The target is a DUF3224 domain-containing protein from a Chloroflexota bacterium, possibly a single domain of it: MRNLWRKTLLGAGMAVAALLVGSPGSASTQVAFNGTFQNISARTTDFRQADGNTFISQTVQVVYAGDLSGSVVEHIDLVIHPDGSLNFNGADVCACTLAGTGRSGTLVLPFSGTGDASGAASGRFTIKGVGSLANLHGVGTFQSSNGGSSGPFSGVYHFDP

The starting design is a 94-residue minibinder: SLVLRADAELFRTGERRRATAEVSEDGAIRARFDDSDEVLELPAPSSDSPAELRVIDDGRFTPVPFLFLLAPKTIQRMFRDEDGQIHLLEVFLD

Modelled complex:
Amino acid sequence: MRNLWRKTLLGAGMAVAALLVGSPGSASTQVAFNGTFQNISARTTDFRQADGNTFISQTVQVVYAGDLSGSVVEHIDLVIHPDGSLNFNGADVCACTLAGTGRSGTLVLPFSGTGDASGAASGRFTIKGVGSLANLHGVGTFQSSNGGSSGPFSGVYHFDP
Amino acid sequence: SLVLRADAELFRTGERRRATAEVSEDGAIRARFDDSDEVLELPAPSSDSPAELRVIDDGRFTPVPFLFLLAPKTIQRMFRDEDGQIHLLEVFLD
């Protein structure tokens, strides 16, 4: 069983190599990043219940550490369903420093995700730089086991040619 | 136990009420509302409701299956009243 699975994965690996040869994106250098986010404070800006769902909007102060680091303001909308599952979406605005580049500036990171009653949450985001970083774009994912209070994030970014 | 005094707000559908909350070291909260003599007392979270679970404080309702975002400078507690309406108490720590 495990040997057949490994043989199958090796076959898929050859397909990945072919994609890398043909990719137009190979002209832009992708920079991998890893970090953590940590909530600092929150304020609810809207709270209501309808049809068994709870709708909450918040402004959250957040700190990133790692390859993207800095002070962050987050706006988030959450819908908590009767079974305790939830959906959320929002945007982070980071006064960020990019590790290894010496560059700092504003990043806007729209995000969305889901969570469950246990406090597990995950989602994805995009990155767009503004001002001096306007040519920066990226994507990533994040996870949390404590209700979105803190957790790792990772992804890639690049500067437009 | 350590007592912290902080600004607080109670939310429910259609309403916000400002309060002053006293938070004990074990997490119990006593909130006095600005607009009345009313006091809200929330017991310390039980061992069956870890610090991540901020929504059920009086034993009259099942823990909300999702825990709100924890923030070291903001405490959030949710509870359900006798009419089934969910309330959120937020305490703002400096």
């Amino acid at each position: 069983m495990r040997n057949l699975w490994r043989k199958t994965l090796l076959g898929a690996g050859m397909a990945v190599a072919a994609l890398l040869v043909g990719s137009p994106g190979s002209a832009s250098t992708q920079v991998a990043f890893n970090g953590t986010f940590q909530n600092i404070s929150a304020r609810t800006t809207d709270f209501r219940q309808a049809d068994g769902n709870t709708f909450i909007s918040q402004t959250v102060q957040v700190v990133y550490a790692g390859d993207l680091s800095g002070s962050v303001v987050e706006h988030i909308d959450l819908v908590i369903h009767p079974d305790g599952s939830l959906n959320f979406n929002g945007a982070d605005v980071c006064a960020c420093t990019l590790a290894g580049t010496g560059r700092s500036g504003t990043l806007v990171l729209p995000f969305s995700g889901t969570g469950d009653a246990s406090g597990a949450a995950s989602g994805r985001f995009t990155i767009k730089g503004v001002g001096s970083l306007a040519n920066l774009h990226g994507v990533g994912t994040f996870q949390s086991s404590n209700g979105g209070s803190s957790g790792p994030f990772s992804g890639v970014y690049h500067f437009d040619p | 136990s350590l007592v912290l005094r902080a600004d607080a707000e109670l939310f429910r559908t259609g309403e916000r009420r400002r309060a002053t909350a006293e938070v004990s070291e074990d997490g119990a909260i006593r909130a006095r509302f600005d607009d009345s003599d009313e006091v809200l007392e929330l017991p310390a979270p039980s061992s069956d409701s870890p610090a991540e679970l901020r929504v059920i404080d009086d034993g009259r309702f099942t823990p909300v299956p999702f825990l709100f975002l924890l923030a070291p400078k903001t405490i959030q507690r949710m509870f359900r009243d006798e009419d089934g309406q969910i309330h959120l108490l937020e305490v703002f720590l400096d």

The site lies mostly on the target's strands. Binder F11 and L88 rest against target T44 and F47, while binder I86, E90 and F92 follow the stretch from target Q49 to R43. A binder loop, residues 66 to 73, reaches target I40, I56, I80 and S149. All structures and binding changes here are computed by a model, not measured. Each trial edits the current lead, initially the starting design.

Trial 1 makes F66I, L67P, I86K and E90T, and predicted affinity holds level. In the loop, I66 loses target I80, while P67 gains a backbone hydrogen bond to target G147. On strand 8, K86 trades packing against target F47 for a hydrogen bond to T54, and T90 gives up the glutamate's bonds to target T44. Gains and losses may cancel, and the edits are not kept.

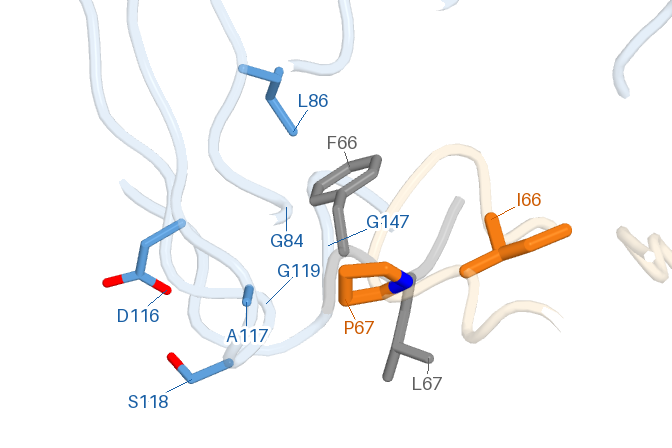
Binder edits L67P and F66I near target L86, A117 and G147, with old side chains gray, new ones orange and target residues blue. Dashes in these pictures mark polar contacts in a single prediction; a bond that most other predictions lack is treated as absent in the text.

Trial 2, with T13D, L67P, L70A and F79M, outperforms the current lead in silico. Loop residue 13 shifts its packing from target R48 to Q49, and neighboring G14 gains a backbone hydrogen bond to target F47. P67 meets target G119 and may stiffen its loop. A70 keeps the backbone bond to target S149, and M79 makes no lasting contact. No single edit can be credited, and all four carry forward.

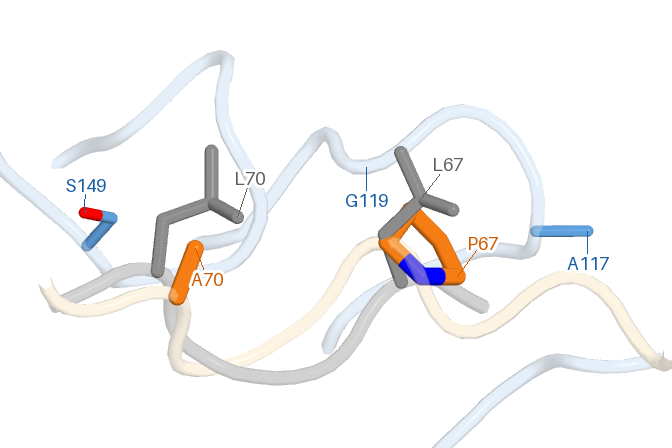
Binder edits L67P and L70A with target A117, G119 and S149.

Trial 3 introduces F11M, T74Y, Q85A and F92D, and predicted affinity falls sharply. M11 preserves the phenylalanine's contacts, A85 stays peripheral, and Y74 on strand 7 exchanges a hydrogen bond to target A42 for one to N39. D92 loses the packing against target R43 and forms no salt bridge, so an opposite charge nearby does not guarantee pairing.

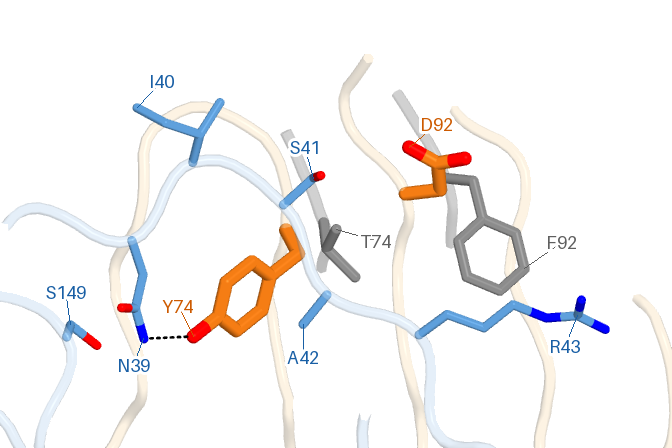
Binder edits T74Y and F92D beside target N39 through R43.

Trial 4 combines D13K, L69V, E90K and F92R, and scores far below the current lead. No reliable bound arrangement emerges, so the new contacts are unknown. Three edits add positive charge along a target strand bearing R43 and R48, which may cause repulsion. Valine also shortens the loop side chain that reached target L78.

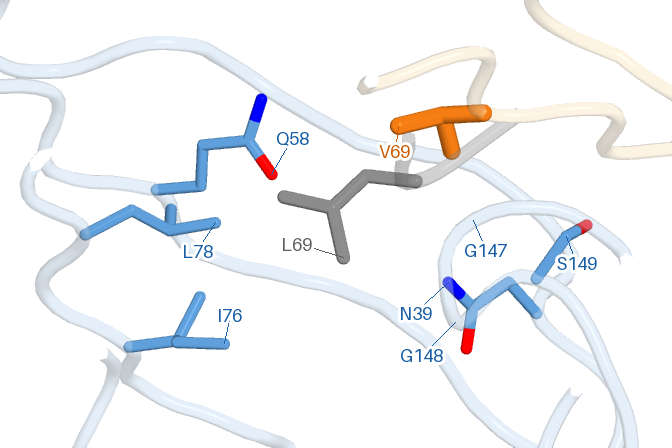
Binder edit L69V with target I76, L78 and G147.

In trial 5, F11G, A70S, L88I and F92L bring a large fall in predicted affinity. S70, I88 and L92 keep their predecessors' contacts. Glycine, however, removes the ring covering target T44 and F47 and may loosen strand 1. In keeping with that, nearby binder D13 and G14 lose their hydrogen bonds to the target.

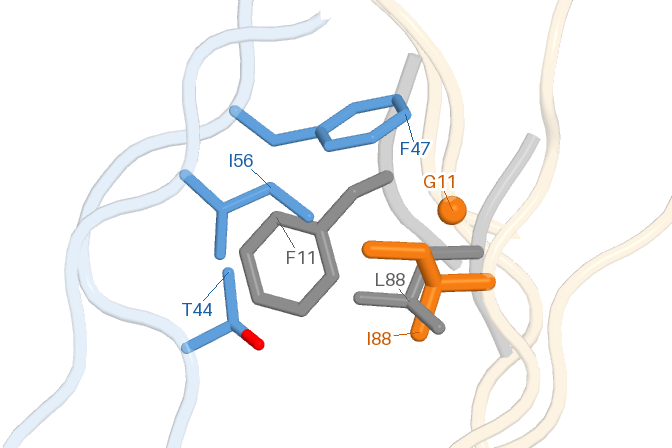
Binder edits L88I and F11G with target T44, F47 and I56.

Trial 6 tries F11I, D13N, A71L and F92R, and scores about even with the current lead. I11 still covers target T44 and F47, suggesting that hydrophobic bulk can stand in for a ring. N13 retains the bond to target Q49, and L71 extends to target S149, but R92 loses target R43. The current lead stays.

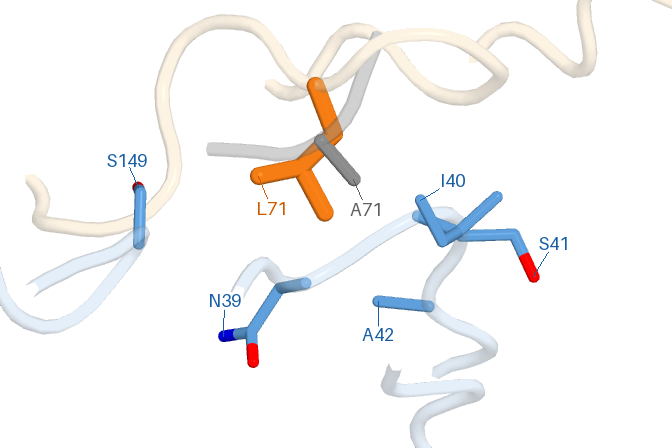
Binder edit A71L with target N39, I40, S41 and S149.

Trial 7 makes F66N, A71S, M78V and E90P, and underperforms badly in silico. The binder cannot be placed with confidence. Asparagine replaces a ring that lay against target I56 and I80, while proline removes the side chain bonded to target T44 and may distort strand 8. Either could contribute, though neither is tested alone.

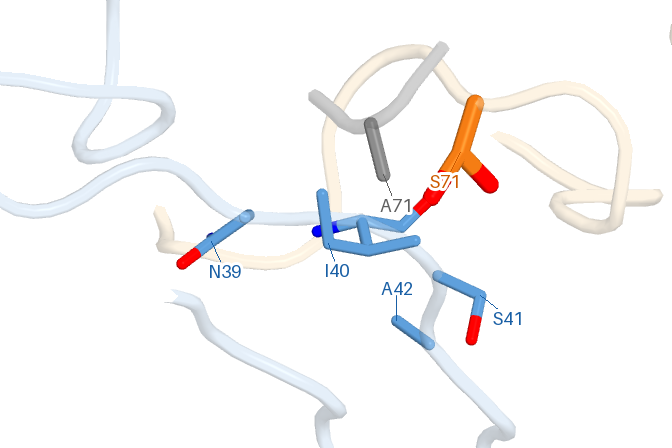
Binder edit A71S beside target N39 through A42.

With E9M, K73Y, M78R and F92A in trial 8, predicted affinity falls. Target R43 loses both its salt bridge to E9 on binder strand 1 and its packing with binder F92, a plausible cost. Y73 keeps the backbone bond to target I40 but lets go of S41, and position 78 remains at the fringe of the interface.

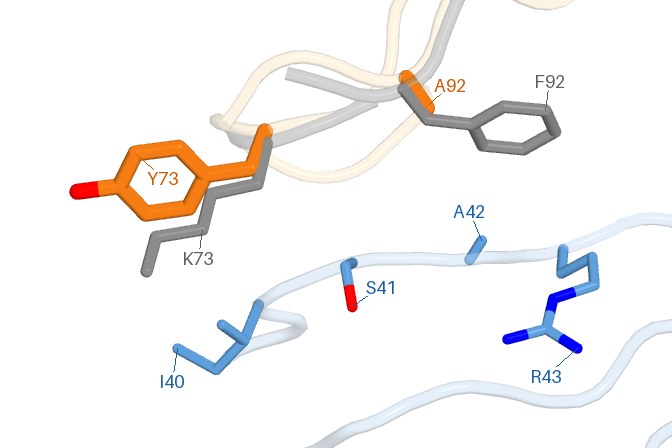
Binder edits K73Y and F92A with target I40, S41 and R43.

Trial 9 brings D13Y, P72F, Q76V and I86Q, and scores far below the current lead. Y13 loses the hydrogen bond to target Q49, and binder G14 loses its bond to target F47. Q86 reaches target T54 but leaves F47. New backbone bonds from F72 to target N39 and I40 apparently cannot make up for these losses.

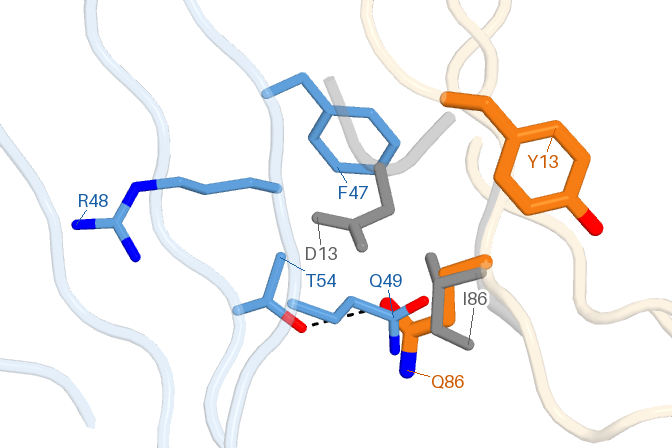
Binder edits I86Q and D13Y with target F47, Q49 and T54.

Trial 10 applies F11I, F66N, F68D and E90F, and predicted affinity falls steeply. The modelled complex is too uncertain to read. Both loop rings become small polar groups, and D68 puts a negative charge where phenylalanine touched target L86 and the acidic D116, probably a poor match. The F90 side chain also cannot hydrogen-bond to target T44.

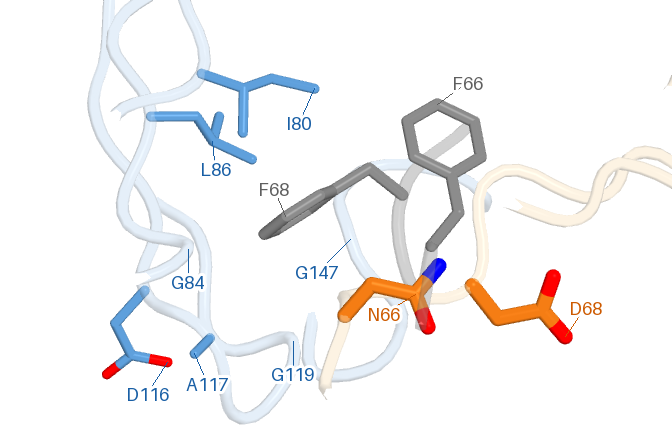
Binder edits F68D and F66N with target I80, L86 and D116.

Trial 11 introduces K73N, I86K, H87Y and F92H, and predicted affinity rises. On strand 8, K86 keeps the packing against target F47 and Q49 and adds a hydrogen bond to T54, as suits a long nonpolar stem with a polar tip. The same bond appears in trials 1 and 9, but without that F47 packing. H92 still lies against target R43, N73 holds the backbone bond to target I40, and Y87 only grazes the target. Binder F68 and L69 also gain hydrophobic contacts with target I80 and I76, respectively. The credit belongs to the set, which joins the current lead.

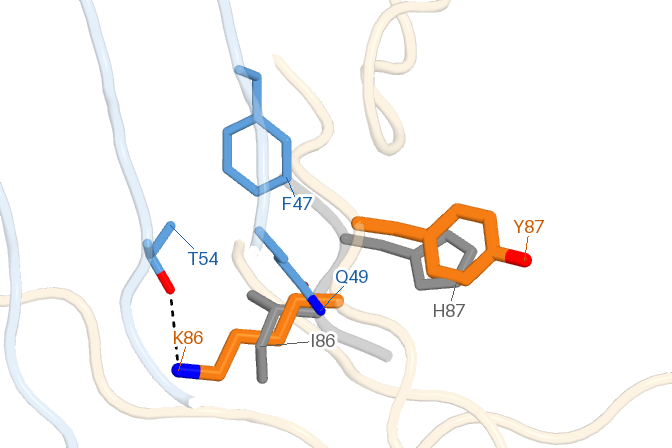
Binder edits I86K and H87Y with target F47, Q49 and T54.

Trial 12, with G14W, F66I, Q85F and L88V, underperforms in silico. W14 loses the backbone bond to target F47, I66 leaves target I56 and I80, and the shorter V88 no longer reaches target T44. F85 adds little. The loop seems to shift, with binder P67 gaining contacts as L69 loses them.

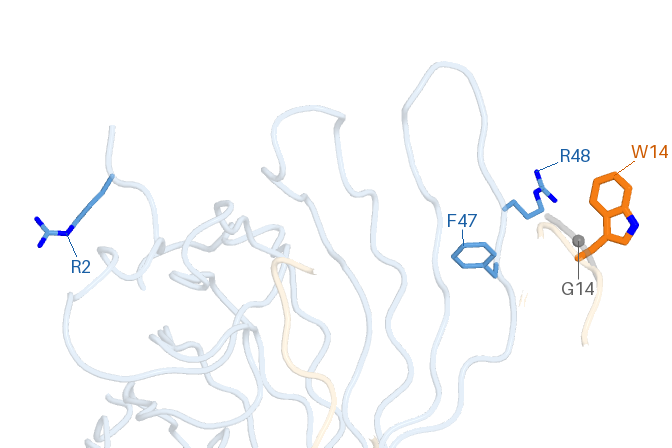
Binder edit G14W with target F47 and R48.

In trial 13, D13S, P67V, A70F and H92F score below the current lead. The edited residues' contacts do not explain this, since they hold or grow, with F70 now lying against target S149. The cost may be indirect: binder F68 and L69 change partners, losing target I80 and I76.

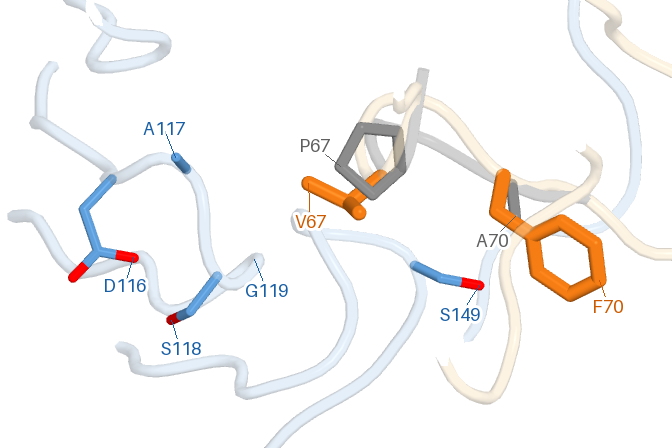
Binder edits P67V and A70F with target A117, G119 and S149.

Trial 14 tests R12F, G14R, A71Y and E90Y, and predicted affinity falls a long way. F12 stays marginal, R14 adds a salt bridge to target D46, and both tyrosines find new partners. Yet R14 also sits near the like charge of target R48, binder R16 loses its bond to target T45, and binder F68 leaves target I80 and L86. The added bulk may displace existing contacts.

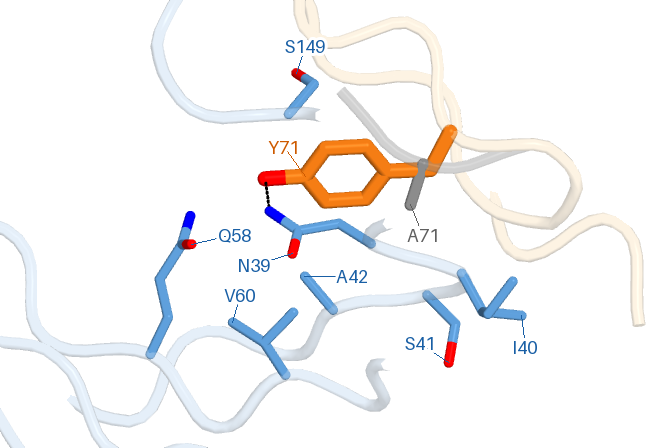
Binder edit A71Y with target N39, I40, A42 and S149.

Trial 15 makes D13W, R16N, P72F and H92Q, and underperforms by a wide margin in silico. W13, G14 and strand 2's N16 all lack the earlier hydrogen bonds to the target backbone at Q49, F47 and T45. F72 and Q92 gain bonds farther along the target, but as in trial 9, the exchange appears unfavorable.

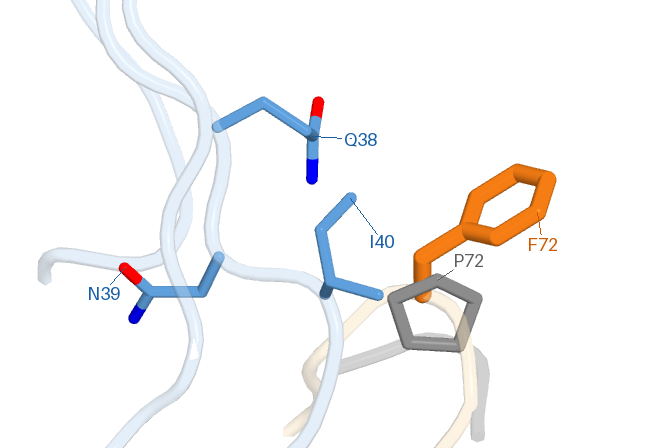
Binder edit P72F with target Q38, N39 and I40.

The best design comes from trial 11 and carries T13D, L67P, L70A, K73N, F79M, I86K, H87Y and F92H. Its predicted affinity is far above the starting design's, and its interface is modelled with confidence.

Final sequence: SLVLRADAELFRDGERRRATAEVSEDGAIRARFDDSDEVLELPAPSSDSPAELRVIDDGRFTPVPFPFLAAPNTIQRMMRDEDGQKYLLEVHLD

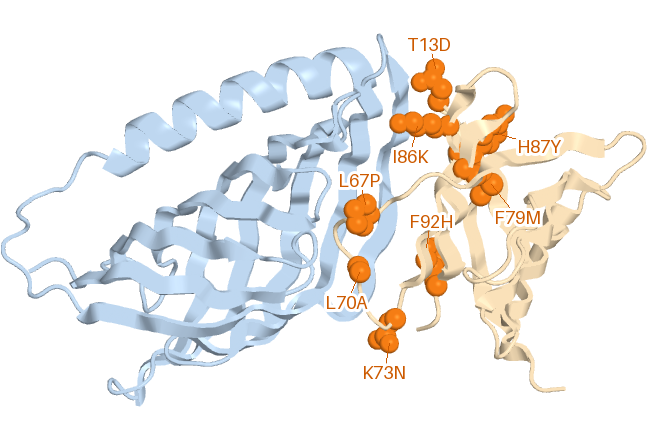
The final complex, with the target pale blue, the binder pale orange and side chains that differ from the start as orange spheres.

The predictions favor a binder that hydrogen-bonds to the target's exposed backbone, with binder D13, G14, R16, N73 and E90 engaging target Q49, F47, T45, I40 and T44. They favor hydrophobic side chains at binder 11 and 88 over target T44 and F47, and binder F66, F68 and L69 against the patch formed by target I56, I76, L78, I80 and L86. Lysine at binder 86 combines packing with a bond to target T54, and histidine at 92 fits against target R43.

Because edits always come in groups, what to avoid is an inference. The predictions disfavor glycine at binder 11, large aromatics at 13 or 14, small polar residues at 66 or 68, and lysine, proline or aromatics at 90. Above all, they discourage bulk that gains local contacts at the expense of the existing backbone bonds and hydrophobic packing.